# Mutations in a nanobody designed against an archaeal DUF4468 protein

Target, a DUF4468 domain-containing protein from Archaea (possibly a single domain): MKYAIVESKLKTNKTRSYLWNKINTPQKIVRIEEFKNAKIKKISENNFEVIAKDYHVLLTFIPKKGVNQVFIGVKNYPMTWFEIKGETNCTVVHSEYKRMDSGMSKENLKKEIEWVKNHFLEELEEIAK

Starting nanobody (VHH): QVQLQESGGGLVQPGGSLRLSCAASGFTSSISVERWYRQAPGEEREFVAFIFKKNGDTNYADSVKGRFTISRDNGKNTLYLQMNSLKPEDTAVYFCVAQLTPRNASWGQGTQVTVSS

Co-folded model of the target and the binder:
Amino acid sequence: MKYAIVESKLKTNKTRSYLWNKINTPQKIVRIEEFKNAKIKKISENNFEVIAKDYHVLLTFIPKKGVNQVFIGVKNYPMTWFEIKGETNCTVVHSEYKRMDSGMSKENLKKEIEWVKNHFLEELEEIAK
Amino acid sequence: QVQLQESGGGLVQPGGSLRLSCAASGFTSSISVERWYRQAPGEEREFVAFIFKKNGDTNYADSVKGRFTISRDNGKNTLYLQMNSLKPEDTAVYFCVAQLTPRNASWGQGTQVTVSS
Repeated sequence: MKYAIVESKLKTNKTRSYLWNKINTPQKIVRIEEFKNAKIKKISENNFEVIAKDYHVLLTFIPKKGVNQVFIGVKNYPMTWFEIKGETNCTVVHSEYKRMDSGMSKENLKKEIEWVKNHFLEELEEIAK
Repeated sequence: QVQLQESGGGLVQPGGSLRLSCAASGFTSSISVERWYRQAPGEEREFVAFIFKKNGDTNYADSVKGRFTISRDNGKNTLYLQMNSLKPEDTAVYFCVAQLTPRNASWGQGTQVTVSS
């Protein structure tokens, strides 16, 4: 399988601590990602399971830096993440490994990627409010 | 959450037609993209078609372009796949998918389509 990184970035005047507070619990990630009716199970200090009918996600928190999300059994976007870059005028980033050989034409894949990037930007704008 | 129920699969001869339906229920107002995938035995799930709810744009895999049509009835919250000029290689389980976001997708149970002489 062949993957590329698809990402959106938002520059903000918010601090690292402010932005970290917006994403620093599994409940906040569940809200941002809209994982409906999910159960959250703590595995360890910074590692959680999010389980619902249609998705199974392992969350790893990297304090003040970001959150990794591993989608169990999902081939099209098996890993996604948030990053905070900088200290006082930060850049927030939302990225995924996107499967490039899923059978879509080049044109259709571009439309899909644009949709993903626009959605990521909406999430980042909400985080940086 | 969105619940999906497929119907319309069956056995058909080469050159024949079938229309698949996928009735959506639940929180359907937030659906952004609807799709059809198919899976033949021993194969990975393969993209067939998608439609953006926002503007109705449709997209197809090259293997089905000109033969298959994706559409929806907004009043019935039902997604369709009209399959014409069916070939043996179209034999697969067909799944409908409703996506609220790139990460939040609901899958149907699948309906079998068999094209055999």

Residues are numbered sequentially along each chain, not by an antibody numbering scheme. All structures, and all gains, losses and neutral effects, are computed rather than measured.

The site includes a target helix bearing Asn108, Lys111, Glu112, Trp115, Val116, His119 and Phe120. The nanobody's CDR1 and CDR2 meet this helix around Trp115. CDR3 reaches from it toward target Phe71, Tyr77 and Thr80, and to the loop holding Glu34. The framework touches target Met104 and forms salt bridges with Lys75 and Arg99.

Each variant is built on the best design so far and compared with it.

## 1. Ser30 to Arg

Ser30, in CDR1, has no steady contact with the target. With arginine here, the nanobody is a better predicted binder, and the mutation is carried forward.

Arg30 forms a salt bridge with target Glu34, and binder Ser32 gains a hydrogen bond to target Trp115. The long, positive side chain reaches an acid that serine does not, which probably outweighs the like charge of target Lys36 nearby.

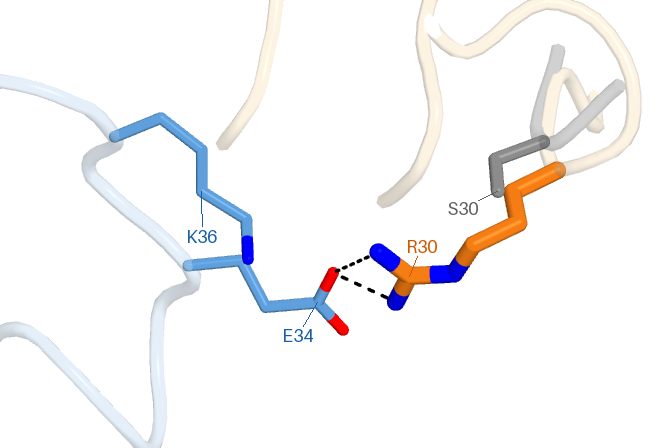
Ser30 to Arg, with the old side chain in gray, the new one in orange, and target Glu34 and Lys36 in blue. Only one of the repeated predictions is pictured each time, with dashes for its possible hydrogen bonds; the description keeps to bonds found in a majority of the models.

## 2. Thr101 to Phe, Arg103 to Tyr and Ala105 to Val

In CDR3, Thr101 rests against target His119, and the backbone of Ala105 hydrogen-bonds to target Tyr55. Arg103 lies among target Phe71, Tyr77, Thr80 and Phe120 and pairs with Glu96. The modelled interface deteriorates sharply, and the variant is set aside.

No reliable binding arrangement emerges. The added bulk may crowd the loop, but the three effects cannot be separated.

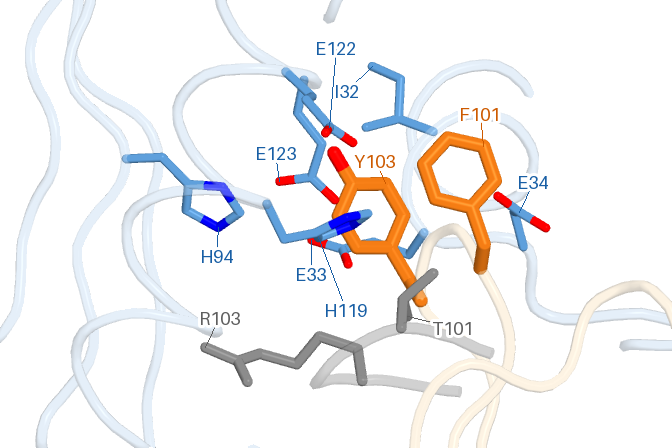
Arg103 to Tyr and Thr101 to Phe, laid onto the earlier design's pose, with target residues including Glu33, His94 and His119.

## 3. Val33 to Ile and Gln99 to Val

Val33 in CDR1 and Gln99 in CDR3 both touch target Trp115. This variant is predicted to bind far more weakly and is dropped.

Its position on the target is uncertain. Enlarging one side chain while shortening and branching the other may spoil the fit around the tryptophan ring, although both replacements are hydrophobic.

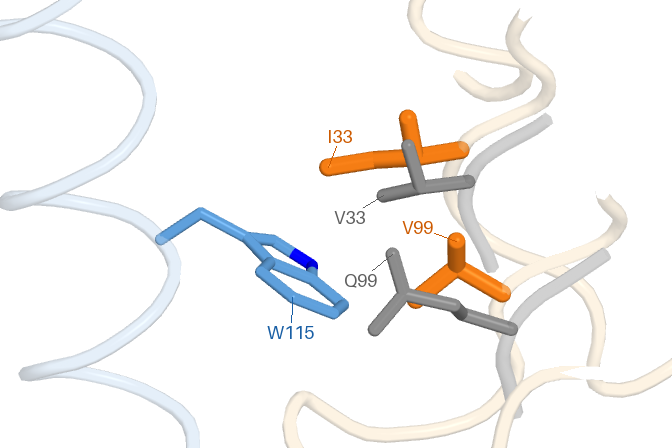
Gln99 to Val and Val33 to Ile, with target Trp115.

## 4. Ala105 to Glu

Ala105 in CDR3 contacts target Tyr55 through a backbone hydrogen bond. Glutamate leaves predicted affinity essentially unchanged, so alanine stays.

Glu105 keeps the backbone bond, and it also touches and hydrogen-bonds to target Tyr77. The cost of drawing a carboxylate partly out of water may cancel the value of these additions.

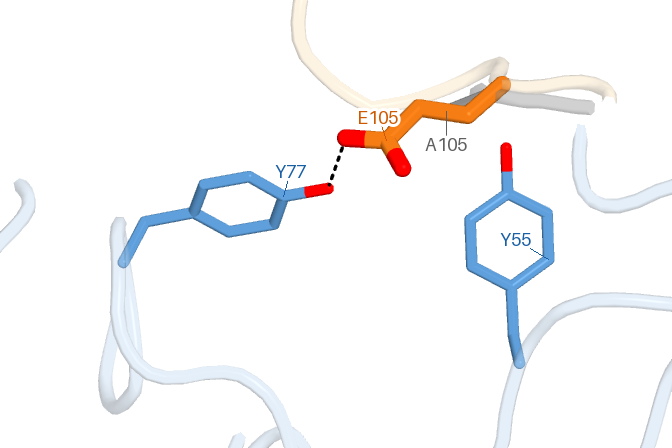
Ala105 to Glu, with target Tyr55 and Tyr77.

## 5. Phe52 to Arg and Asp57 to Asn

In CDR2, Phe52 lies against target Lys111 and Trp115, while Asp57 forms a salt bridge with that same lysine. The result is a much poorer predicted binder, and neither mutation is kept.

The variant cannot be placed with confidence. A plausible reason is that it removes both an aromatic contact and the lysine's acidic partner, while bringing in a like charge.

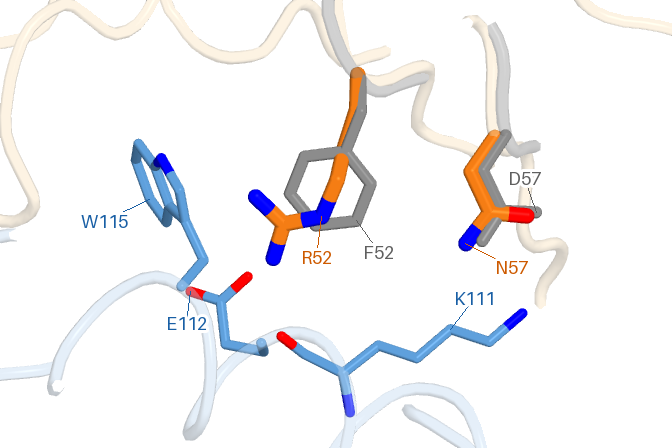
Phe52 to Arg and Asp57 to Asn, laid onto the earlier design's pose, with target Lys111, Glu112 and Trp115.

## 6. Pro102 to Arg, Arg103 to Gln and Asn104 to Asp

In CDR3, Pro102 sits against target Trp115, Val116 and His119, and Arg103 meets the aromatic cluster and Glu96. Asn104 touches target Tyr55 and hydrogen-bonds to it and to the Glu34 backbone. Together, the mutations are expected to reduce affinity greatly, and they are discarded.

No dependable complex is obtained. Losing proline could loosen the loop, and aspartate lacks asparagine's hydrogen-bond-donating amide, but no single cause is isolated.

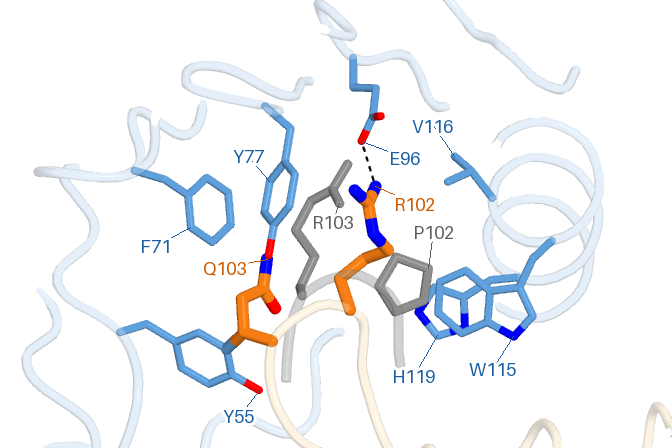
Arg103 to Gln and Pro102 to Arg, with target residues including Phe71, Tyr77, Glu96 and Trp115.

## 7. Phe52 to His and Asn104 to Lys

Phe52 contacts target Lys111 and Trp115, and Asn104 links CDR3 to target Tyr55 and the Glu34 backbone. Predicted binding is much weaker, so the best design so far stands.

The model settles on no clear pose. Histidine offers a smaller, more polar ring, and lysine is unlikely to reproduce the short amide's hydrogen bonds. Either could be responsible.

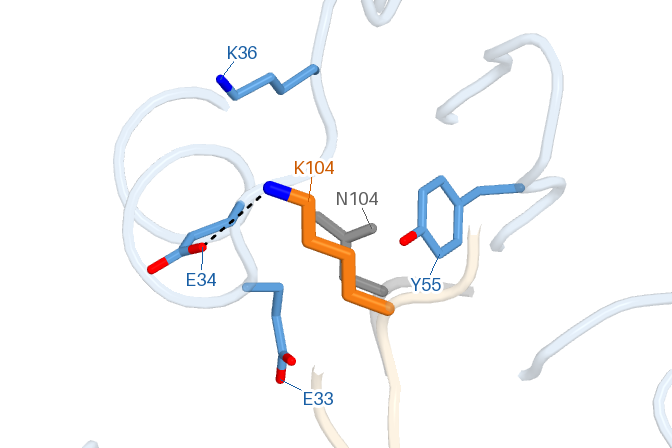
Asn104 to Lys, with target Glu33, Glu34, Lys36 and Tyr55.

## 8. Phe52 to Asp, Thr101 to Gln and Arg103 to Tyr

These positions meet the target at Lys111 and Trp115 (Phe52), His119 (Thr101), and the aromatic cluster and Glu96 (Arg103). The modelled interface deteriorates severely, and the variant is not retained.

Again the placement is unreliable. Every variant replacing Phe52 has fared badly, which suggests its ring matters, although each also carries other mutations.

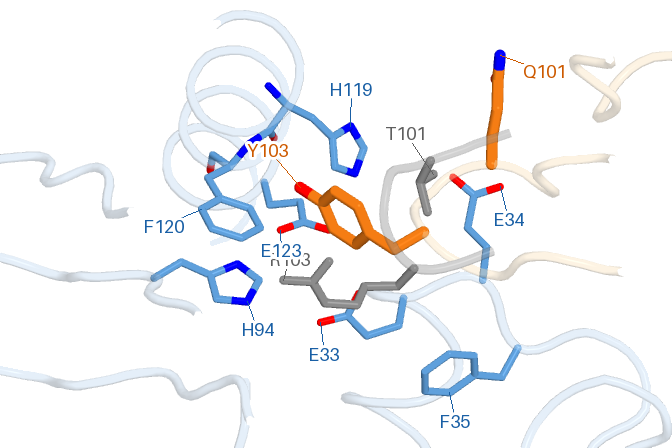
Arg103 to Tyr and Thr101 to Gln, laid onto the earlier design's pose, with target residues including Glu33, His119 and Phe120.

## 9. Val33 to Leu

Val33 in CDR1 lies against target Trp115. The leucine variant is a poorer predicted binder, and valine remains.

Leu33 still touches the tryptophan, but binder Phe52 and Asp57 both lose their contacts with target Lys111. The larger side chain may shift CDR2 relative to the helix. Limited room here would also fit the result for isoleucine in variant 3.

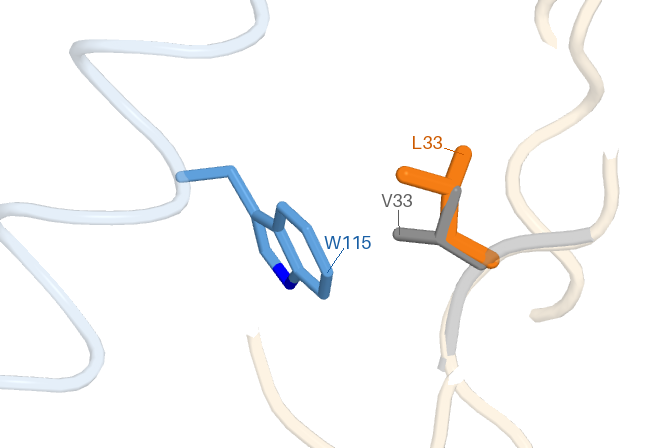
Val33 to Leu, with target Trp115.

## 10. Arg30 to Asp and Pro102 to Tyr

Arg30 pairs with target Glu34, and Pro102 nestles against target Trp115, Val116 and His119. This pair of mutations is expected to reduce affinity substantially and is dropped.

No trustworthy pose is found. The charge reversal could repel Glu34, while tyrosine may be too large for the space proline occupies.

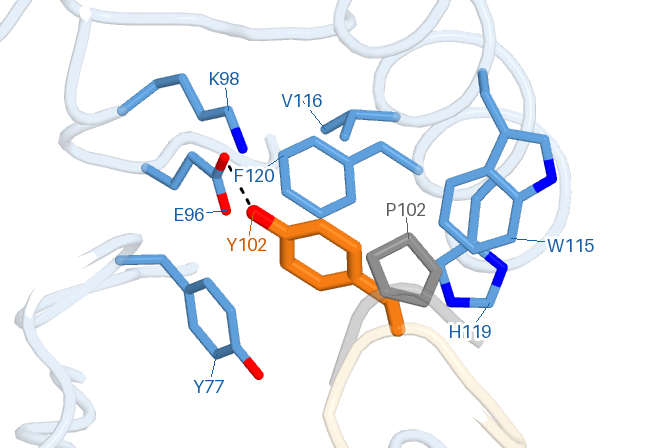
Pro102 to Tyr, with target residues including Tyr77, Trp115, Val116 and His119.

## 11. Phe50 to Lys

Phe50 in CDR2 rests on target Met104. With lysine, the nanobody is predicted to bind more weakly, so phenylalanine is retained.

Lys50 forms a salt bridge with target Glu112, but the methionine contact disappears, as does binder Phe52's contact with target Lys111. Binder Arg35 already pairs with Glu112, so another positive partner probably adds too little to repay the lost packing.

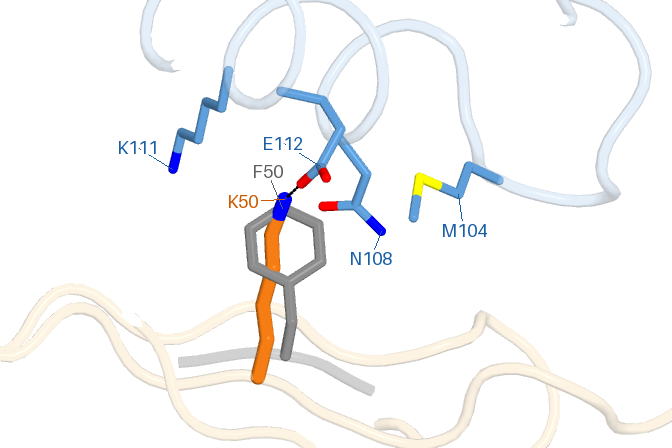
Phe50 to Lys, with target Met104, Asn108, Lys111 and Glu112.

## 12. Ser29 to Arg and Lys53 to Val

Neither Ser29 in CDR1 nor Lys53 in CDR2 touches the target consistently. The modelled interface improves, and both mutations join the best design so far.

Arg29 takes over the salt bridge to target Glu34 from Arg30, and binder Ser32 loses its hydrogen bond to target Trp115. Val53 makes no steady contact. Position 29 may offer a better approach to the glutamate, or removing Lys53 may help indirectly, but the contacts alone do not explain the gain.

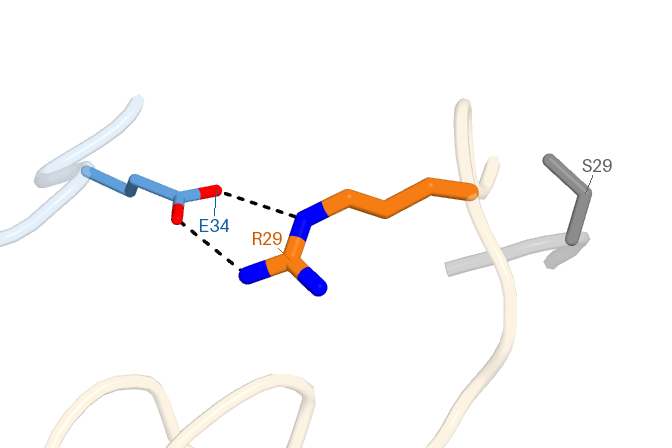
Ser29 to Arg, with target Glu34.

## 13. Leu100 to Tyr, Thr101 to Gln and Pro102 to Gln

In CDR3, Leu100 only grazes target Glu34, Thr101 meets target His119, and Pro102 contacts target Trp115, Val116 and His119. The variant is a far poorer predicted binder and is set aside.

Its binding mode is unresolved. As in the other variants lacking Pro102, the loop may lose the compact shape that fits the helix, though the accompanying mutations could equally contribute.

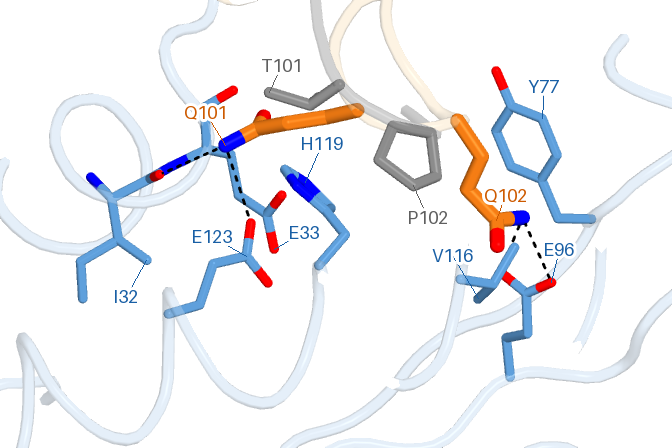
Pro102 to Gln and Thr101 to Gln, with target residues including Tyr77, Val116 and His119.

## 14. Gln99 to Asn

Gln99 in CDR3 touches target Trp115. Shortening it by one carbon is expected to reduce affinity, and the variant is not adopted.

Asn99 still touches the tryptophan, so the contacts give no clear explanation. The shorter amide may fit less closely in this version of the loop.

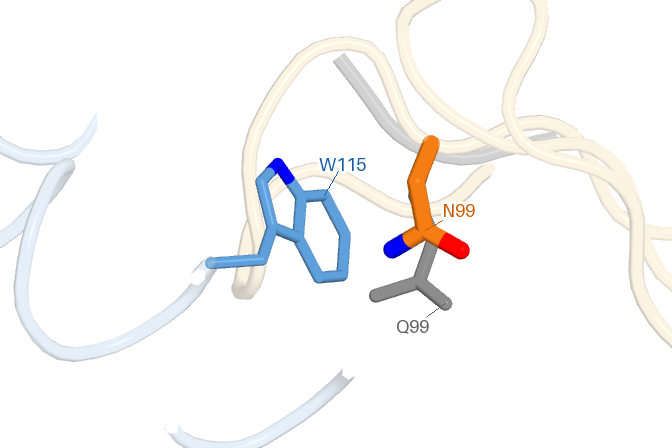
Gln99 to Asn, with target Trp115.

## 15. Thr58 to Ala, Gln99 to Asn and Arg103 to Leu

Thr58 in CDR2 has no steady target contact, and Gln99 lies against target Trp115. In the best design so far, Arg103 touches target Glu33, Phe71, Tyr77, Thr80 and Phe120, and forms salt bridges with Glu33 and Glu123. The variant is predicted to bind more tightly, and all three mutations are kept.

Leu103 gives up the salt bridges but stays against Phe71, Tyr77, Thr80 and Phe120. Asn99 still meets Trp115, and Ala58 makes no steady contact. Binder Arg29 now also lies against target Glu34, and binder Ser32 and Asn59 hydrogen-bond to target Trp115 and Lys111, respectively. The bond from Ala105 to target Tyr55 is lost.

Leucine plausibly suits this aromatic pocket by filling it without burying a charge, though its effect is not isolated. Because Asn99 alone was unfavorable, the other mutations either outweigh it or change how it fits.

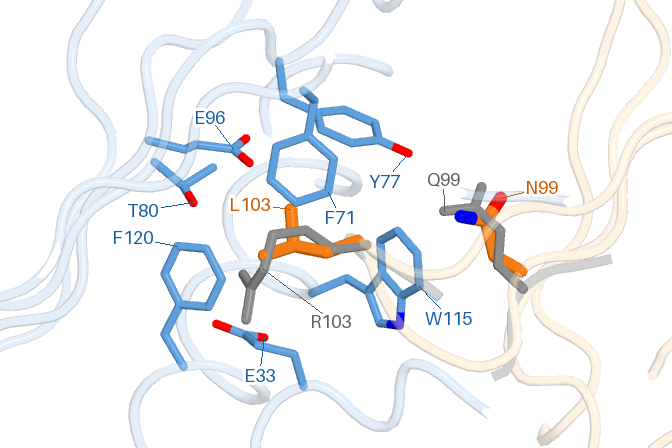
Arg103 to Leu and Gln99 to Asn, with target residues including Phe71, Tyr77, Trp115 and Phe120.

## The final design

Variant 15 is the best overall. It carries Arg29, Arg30, Val53, Ala58, Asn99 and Leu103, has a confidently modelled interface, and is a far better predicted binder than the starting nanobody.

Final sequence: QVQLQESGGGLVQPGGSLRLSCAASGFTRRISVERWYRQAPGEEREFVAFIFVKNGDANYADSVKGRFTISRDNGKNTLYLQMNSLKPEDTAVYFCVANLTPLNASWGQGTQVTVSS

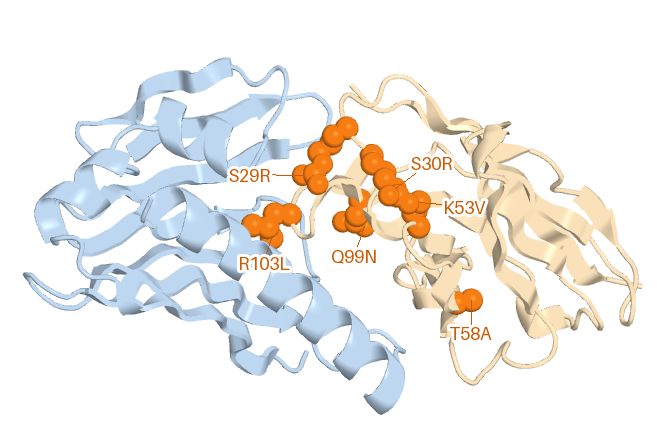
The final complex, with the target in pale blue, the binder in pale orange, and side chains that differ from the start as orange spheres.

## What the predictions favor against this target

The predictions favor a close fit around target Trp115, supplied by binder Ser32, Val33, Phe52, an amide at 99 and Pro102. Compact Thr101 and Pro102 cover target His119, while phenylalanines at binder positions 47 and 50 cover target Met104. Binder position 103 occupies the pocket of target Phe71, Tyr77, Thr80 and Phe120, where leucine appears well suited and a charge is not required.

Around these contacts, the favored design matches charges. It places a CDR1 arginine at target Glu34, Arg35 at target Glu112, Asp57 at target Lys111, and Glu44 at target Lys75 and Arg99. The short amide of binder Asn104 hydrogen-bonds to target Tyr55 and the Glu34 backbone.

The predictions argue against enlarging Val33 or trading Phe50's ring for a salt bridge. They also caution against replacing Phe52, Thr101, Pro102 or Asn104, although that evidence comes only from combined mutations. An extra polar contact does not by itself improve predicted binding, and a mutation that is unfavorable alone can still belong to a favorable combination.